Q: The target is a tetrapod protein containing a 2Fe-2S ferredoxin-type domain: MHRRRWAPLIFAKISYSSADPVTVHFINRDGERLTTTAKEGESFLQVVVNQNLAIDGFGACEGTLACSTCHLIFEKDAFQKLDAISDEEMDMLDLAYGLTETSRLGCQVHIKKLMNGVTVQVPVEVSDVRRQLEVGKQSKQ

The starting design is a 65-residue minibinder: SREYRLRKLIRLYKKWTRHYKELEKKYEEFLKNNGGDKKEEEKFLKIFRILRDNIYYSKKLIKEQ

Modelled complex:
Amino acid sequence: MHRRRWAPLIFAKISYSSADPVTVHFINRDGERLTTTAKEGESFLQVVVNQNLAIDGFGACEGTLACSTCHLIFEKDAFQKLDAISDEEMDMLDLAYGLTETSRLGCQVHIKKLMNGVTVQVPVEVSDVRRQLEVGKQSKQ
Amino acid sequence: SREYRLRKLIRLYKKWTRHYKELEKKYEEFLKNNGGDKKEEEKFLKIFRILRDNIYYSKKLIKEQ
């Protein structure tokens, strides 16, 4: 009978992730649709790694924000519901080739239940960080 | 603006330098434990190369300001 009682502490509940999987679709560079399941709280990079999705060169820096190879293009509706982008992510994302209005770095975006059925696009080309840093220098002129 | 771009380069340089130092500590622990796993070691070396190149080129561009 004594599961949880009054305890002298607050009623702050630790909410564990749901067991309900979230379905996510990745459109690979060749147009192949890769459908998988994800757990709430996983980053999109973790989903690719944990599910062994065949996306060449994806997440090369393993989420350290040293590359843009986890660049994903989101559907507009889903994009507007994503958590705010950090300055650190924005600095690296700005170097991504093929940047769009709905682009994020997949290592910084975490799965939420509301994303069930979301489709994300893997950009066709990847950027060379060296070249992208040089382009940024020229654009200030 | 030039000032905005310079501040961004400095932030990236500092971040990548910090990550490099953190990775060195993890690599030393990996070697100390006789990691031996060539696949795991290749992951370290790949990330080191990425960070080293980023640090080098960002520093070069910062100096050119």
């Amino acid at each position: 009978m004594h599961r949880r009682r009054w305890a002298p502490l607050i009623f702050a509940k630790i909410s564990y992730s749901s067991a309900d999987p979230v379905t996510v679709h990745f459109i690979n560079r060749d147009g192949e649709r890769l459908t998988t399941t994800a757990k709430e709280g996983e980053s999109f990079l973790q989903v690719v790694v944990n599910q062994n999705l065949a996306i060449d060169g994806f997440g090369a820096c393993e989420g350290t924000l040293a590359c843009s190879t986890c660049h994903l293009i989101f559907e507009k509706d889903a994009f507007q519901k994503l958590d705010a982008i950090s300055d650190e992510e924005m600095d690296m994302l700005d170097l991504a080739y093929g940047l769009t209005e709905t682009s994020r770095l997949g290592c910084q975006v975490h799965i939420k239940k509301l994303m069930n059925g979301v489709t994300v696009q893997v950009p066709v080309e990847v950027s060379d960080v060296r070249r992208q840093l040089e382009v940024g220098k020229q654009s200030k002129q | 603006s030039r000032e905005y771009r310079l501040r961004k380069l400095i932030r990236l340089y500092k971040k990548w330098t910090r990550h490099y130092k953190e990775l060195e500590k993890k690599y030393e622990e990996f070697l100390k434990n006789n990691g031996g796993d060539k696949k795991e070691e290749e992951k370290f070396l790949k990330i080191f190369r990425i960070l080293r190149d980023n640090i080098y080129y960002s520093k070069k561009l910062i100096k050119e300001q």

What site does it cover?

A: Its two helices meet a target loop spanning Ala60 to Ala66, an acidic helical stretch with Asp91 and Asp94, and helical residues from Val129 to Lys137. Every structure here is computed, and each effect comes from comparing predicted interfaces, not from measurement.

Q: Binder Arg2 has no stable contact with the target. Would you expect R2I to help engagement?

A: No, predicted engagement seems unaffected. Ile2 only grazes target Gln141, probably too little to matter.

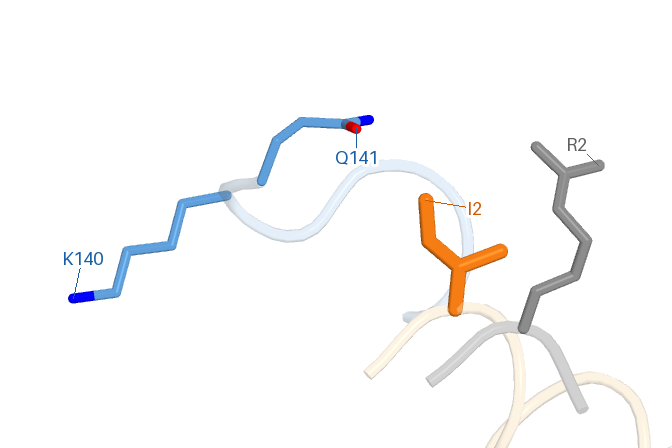
R2I is shown with the old side chain in gray, the new one in orange, and target Lys140 and Gln141 in blue. Only one of the repeated predictions is pictured each time, with dashes for its possible hydrogen bonds; the description keeps to bonds found in a majority of the models.

Q: Binder Ser58, in helix 2, brushes target Leu133. Sort S58Y into stronger binder, weaker binder or no change.

A: A much weaker binder, by prediction. No reliable pose emerges, so the new contacts are unknown. A bulky ring may not fit where the small serine does. Ser58 stays.

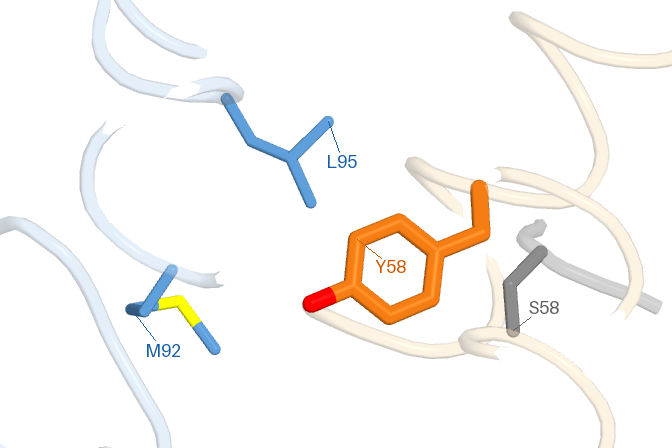
S58Y is shown with target Met92 and Leu95.

Q: Binder Arg5 hydrogen-bonds to the backbone of target Gly136 and rests against it and Lys137. Does R5N retain, exceed or fall short of the binding of the parent, the best design so far?

A: It is predicted to retain it. Asn5 merely skims target Gly136 and Ser139, suggesting that arginine's hydrogen bond is dispensable. A tie leaves the parent unchanged.

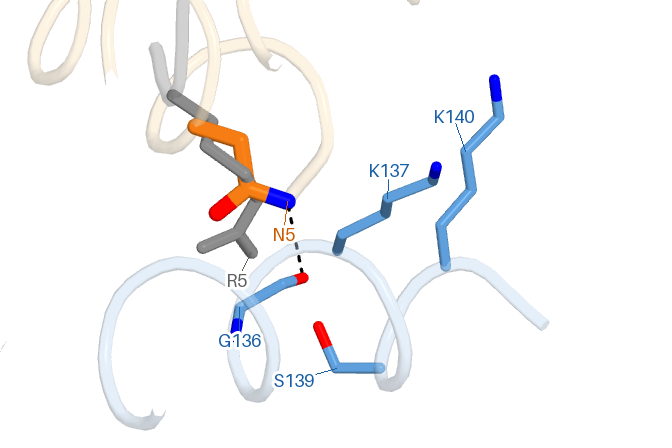
R5N is shown with target Gly136, Lys137, Ser139 and Lys140.

Q: Binder Lys8 lies against target Asp91 and forms a salt bridge with Asp94. Does K8D give better affinity?

A: No, poorer predicted affinity, and the design cannot be placed with confidence. Aspartate likely turns attraction to this acidic patch into repulsion, and Lys8 stays.

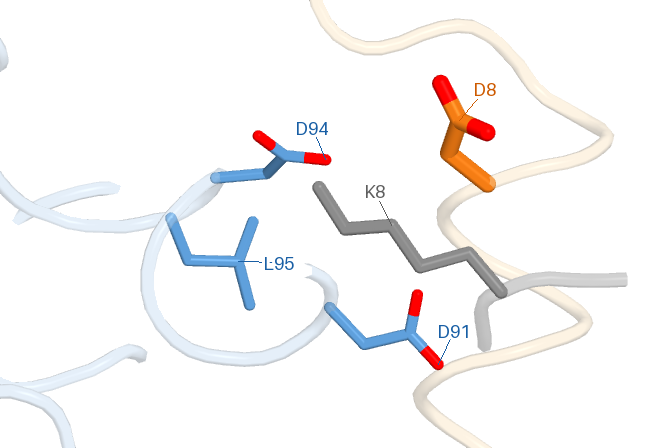
K8D is shown with target Asp91, Asp94 and Leu95.

Q: Binder Tyr4 just reaches target Asp94. Where does Y4R stand relative to the parent?

A: Level in modelled binding. Arg4 finds no lasting partner, which may be why the added charge brings nothing. Binder Arg5 gains a hydrogen bond to the backbone of target Leu133, without evident benefit.

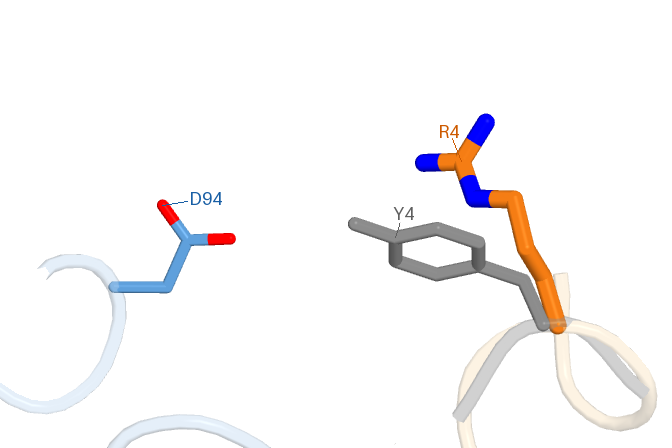
Y4R is shown with target Asp94.

Q: Back at the binder's unengaged Arg2, is binding tighter or looser after R2W?

A: Neither, really, in the prediction. Trp2 settles against target Gly136 and the pose shifts, but this peripheral contact appears to add little.

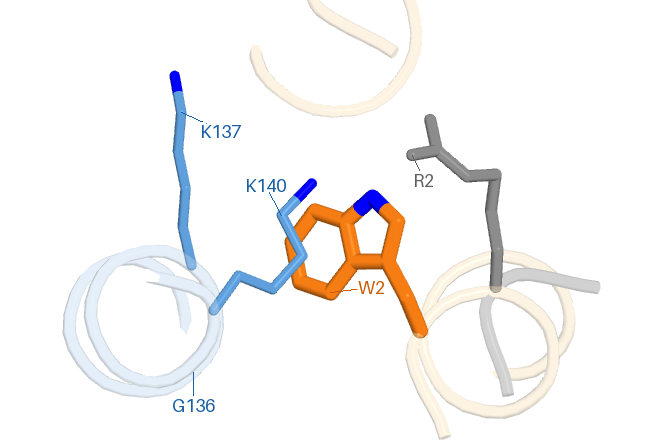
R2W is shown with target Gly136, Lys137 and Lys140.

Q: Binder Arg11 forms a salt bridge with target Asp91. Would you expect R11Y to help engagement?

A: No, it is expected to hinder it. The pose becomes uncertain, plausibly because neutral tyrosine cannot replace the charge pairing. Arg11 stays.

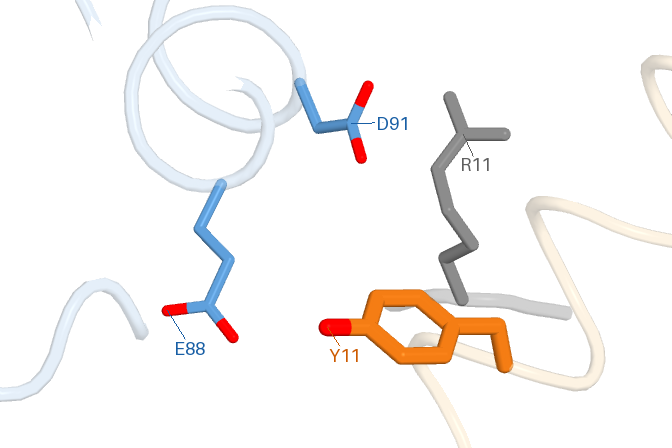
R11Y is shown with target Glu88 and Asp91.

Q: Binder Trp16 hydrogen-bonds to the backbone of target Leu65 and nestles against Ala66 and Val129. Is W16V stronger, weaker or unchanged?

A: Far weaker, as computed, with no dependable pose. Valine has neither the indole's broad surface nor its NH donor, so an anchor is probably lost. Trp16 stays.

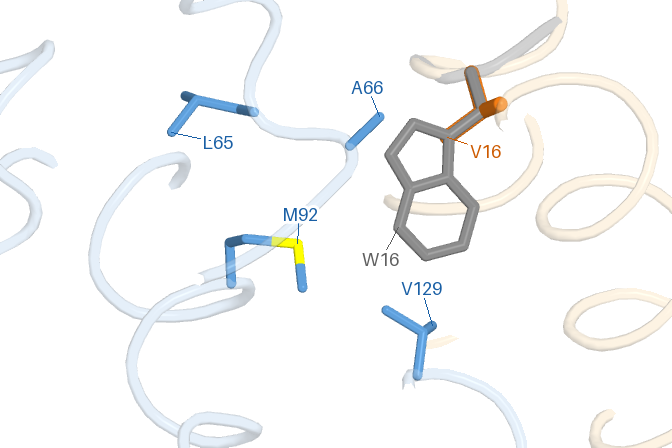
W16V is laid onto the parent's pose, with target Leu65, Ala66, Met92 and Val129.

Q: R5H replaces the binder arginine that contacts target Gly136 and Lys137. Does it retain, exceed or fall short of the parent's binding?

A: It retains it in the prediction. His5 leans on target Lys140 instead. With asparagine also tolerated, this position seems undemanding.

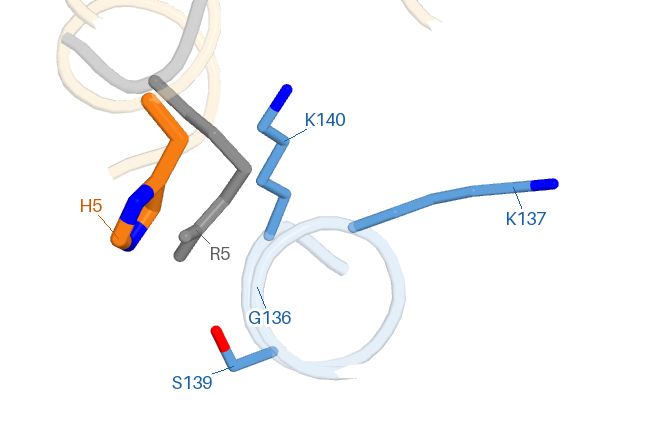
R5H is shown with target Gly136, Lys137, Ser139 and Lys140.

Q: Binder Ile47, in helix 2, sits against target Glu62. Does I47H improve affinity?

A: No, modelled affinity is poorer. There is no trustworthy pose to inspect, but a flat, polar ring may fit this loop less well than a branched hydrocarbon. Ile47 stays.

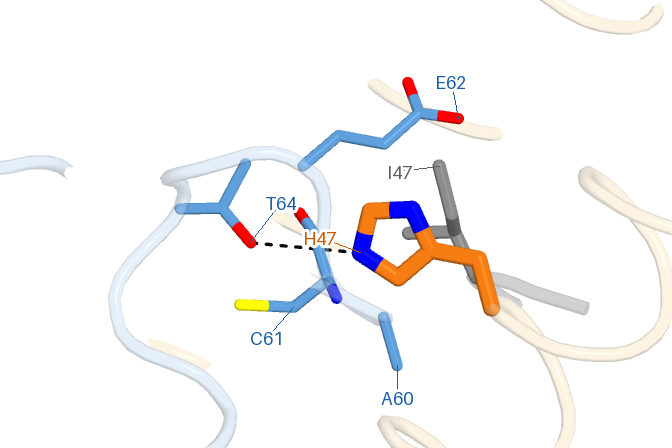
I47H is shown with target Ala60, Cys61, Glu62 and Thr64.

Q: Binder Arg2 still lacks a steady partner. Where does R2M stand against the parent?

A: Level in predicted binding. Met2 finds no steady partner either. Three different hydrophobic replacements make no real difference, suggesting that this position contributes little.

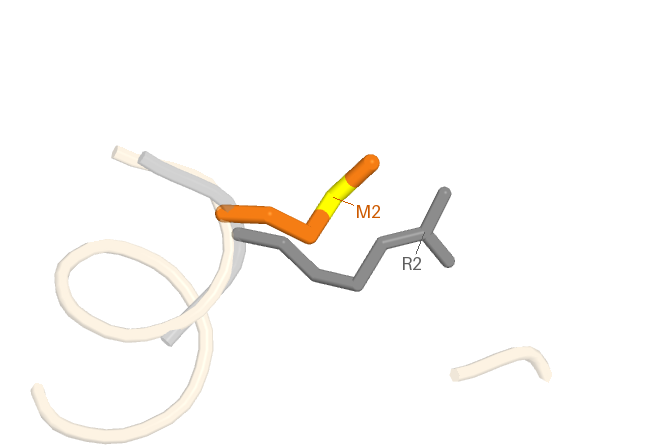
R2M is shown with the old binder laid onto the new pose and no target residue near enough to draw.

Q: Binder Leu61 rests on target Leu133. Tighter or looser after L61R?

A: Neither, as modelled. Arg61 only brushes target Leu133 and Gly136, so the snug leucine pairing seems nonessential. The starting design remains the parent.

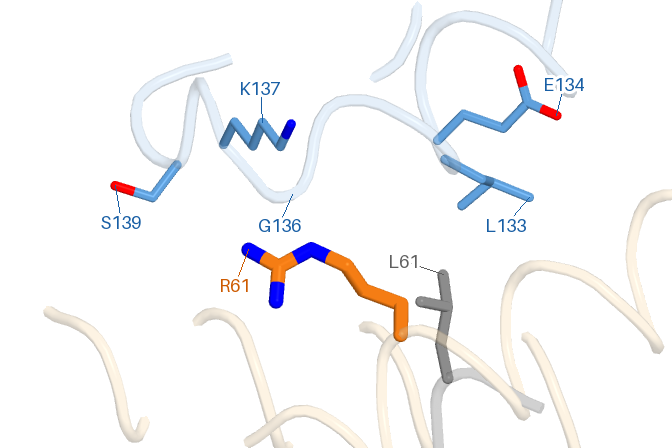
L61R is shown with target Leu133, Glu134, Gly136, Lys137 and Ser139.

Q: Binder Lys46, in helix 2, lies against target Ala60. Would you expect K46R to help engagement?

A: Yes, it is predicted to help. Arg46 hydrogen-bonds to the backbone of target Ala60 and forms a salt bridge with Glu62. The charge is unchanged, so the gain likely comes from the guanidinium group, whose spread of donors can serve both partners. Elsewhere, binder Trp16, Ile47 and Leu61 gain packing with target Met92, Cys61 and Lys137, respectively. This design becomes the parent.

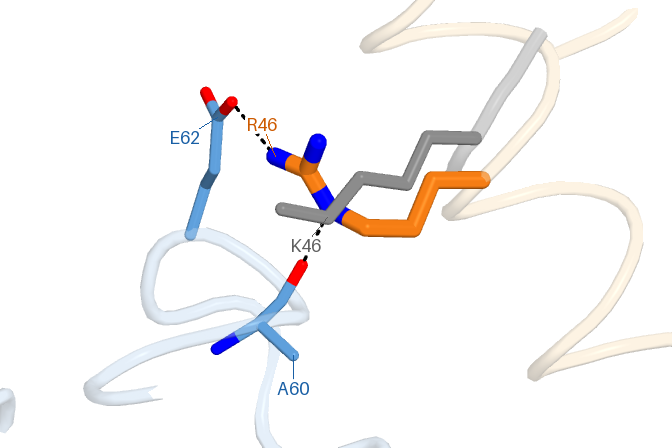
K46R is shown with target Ala60 and Glu62.

Q: Binder Arg52, also in helix 2, makes no persistent target contact. Sort R52Q into stronger, weaker or no change.

A: Stronger, by prediction. Gln52 makes no persistent contact either, though binder His19 now packs against target Thr64. The contacts do not clearly explain the gain. R52Q joins K46R in the parent.

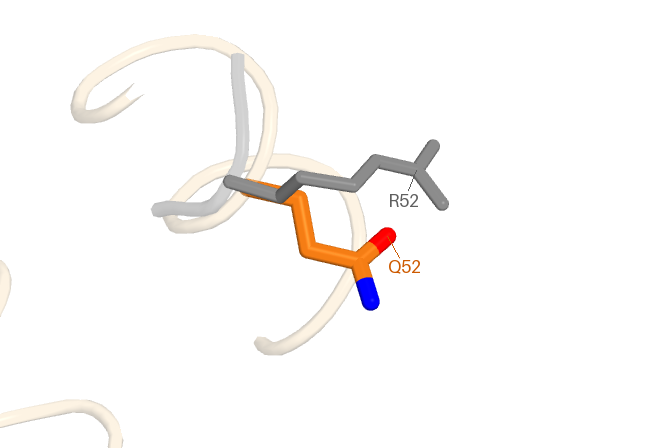
R52Q is shown with no target residue near enough to draw.

Q: In this parent, Lys15 of binder helix 1 only grazes target Thr64, Leu65 and Glu88. Does K15M retain, exceed or fall short of its binding?

A: It is predicted to exceed it by a wide margin. Met15 packs against target Leu65 and Glu88. Binder Arg18 gains a salt bridge with that glutamate, and binder His19 trades packing against target Thr64 for a hydrogen bond to its backbone. A flexible, nonpolar side chain probably suits the leucine better than a charged one, and may leave the glutamate free for Arg18. K15M is carried forward.

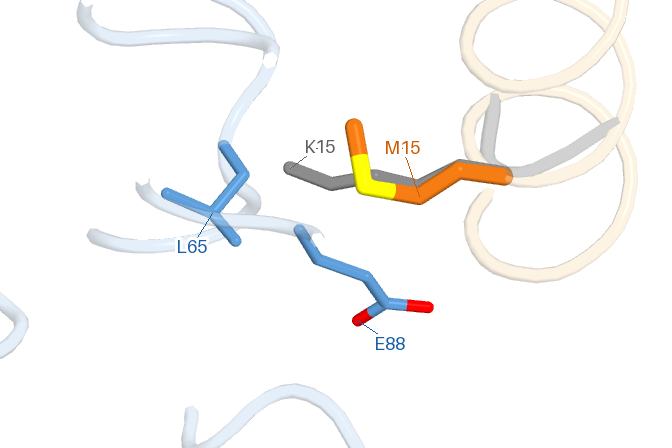
K15M is shown with target Leu65 and Glu88, the old binder laid onto the new pose.

Q: Binder Leu9 lightly touches target Leu133. Does L9I give better affinity than the parent has?

A: No, computed affinity is about equal. Ile9 keeps the same glancing contact, where a change in branching apparently matters little. Leu9 stays.

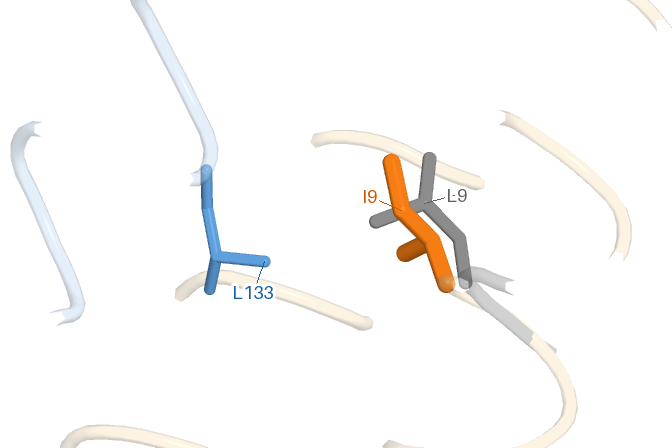
L9I is shown with target Leu133.

Q: Binder Trp16 now touches target Ala66, Met92, Leu95, Val129 and Leu133, and still hydrogen-bonds to the Leu65 backbone. Where does W16Y stand relative to the parent?

A: Far behind in predicted binding. Tyr16 keeps only target Ala66 and Met92, and the hydrogen bond is gone. Binder Leu12 picks up target Met92, but binder Glu64 loses its salt bridge with target Lys137. As with valine, the smaller side chain seems unable to span this hydrophobic patch while bonding to the loop. Trp16 stays.

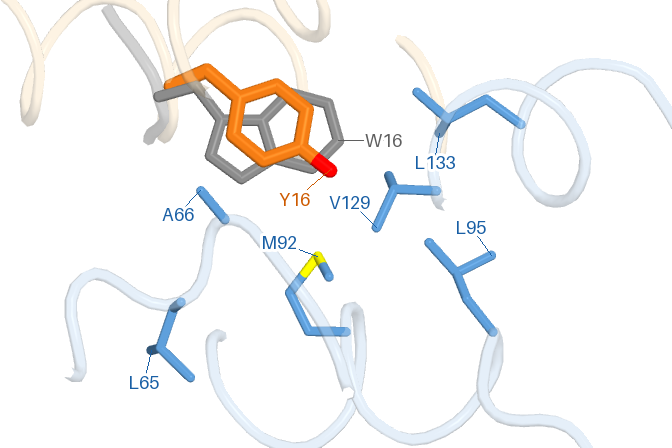
W16Y is shown with target Leu65, Ala66, Met92, Leu95, Val129 and Leu133.

Q: Which design is best overall?

A: The one carrying K15M, K46R and R52Q. It has a confidently modelled interface and is predicted to bind far better than the start.

Its sequence is: SREYRLRKLIRLYKMWTRHYKELEKKYEEFLKNNGGDKKEEEKFLRIFRILQDNIYYSKKLIKEQ

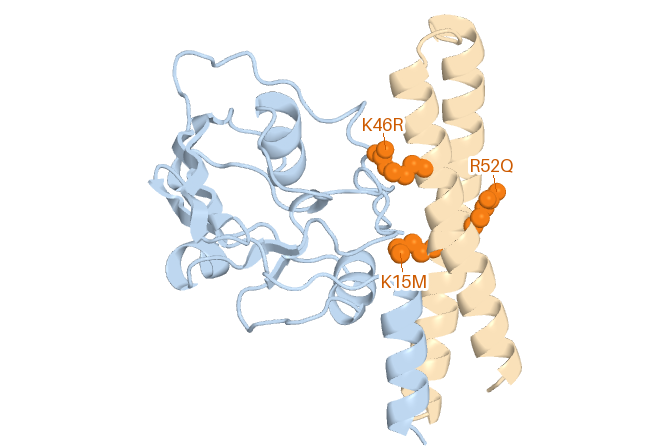
The final complex shows the target in pale blue and the binder in pale orange, with the K15M, K46R and R52Q side chains as orange spheres.

Q: What does this target want from a binder?

A: The predictions favor tryptophan at binder position 16, linking the target's loop backbone to the hydrophobic patch around Met92 and Val129, and methionine at 15 against target Leu65. They favor positive side chains along the acidic helix, with binder Lys8, Arg11 and Arg18 facing target Asp94, Asp91 and Glu88. At the loop around target Ala60 and Glu62, they prefer arginine at binder position 46 and nonpolar isoleucine at 47. Glutamine at 52 is favored for unclear reasons.

They argue against shrinking binder Trp16, even to another aromatic, reversing the charge at 8 or removing it at 11, and placing histidine at 47 or bulky tyrosine at 58. Binder positions 2, 4, 5, 9 and 61 tolerate the mutations tried, with no predicted gain.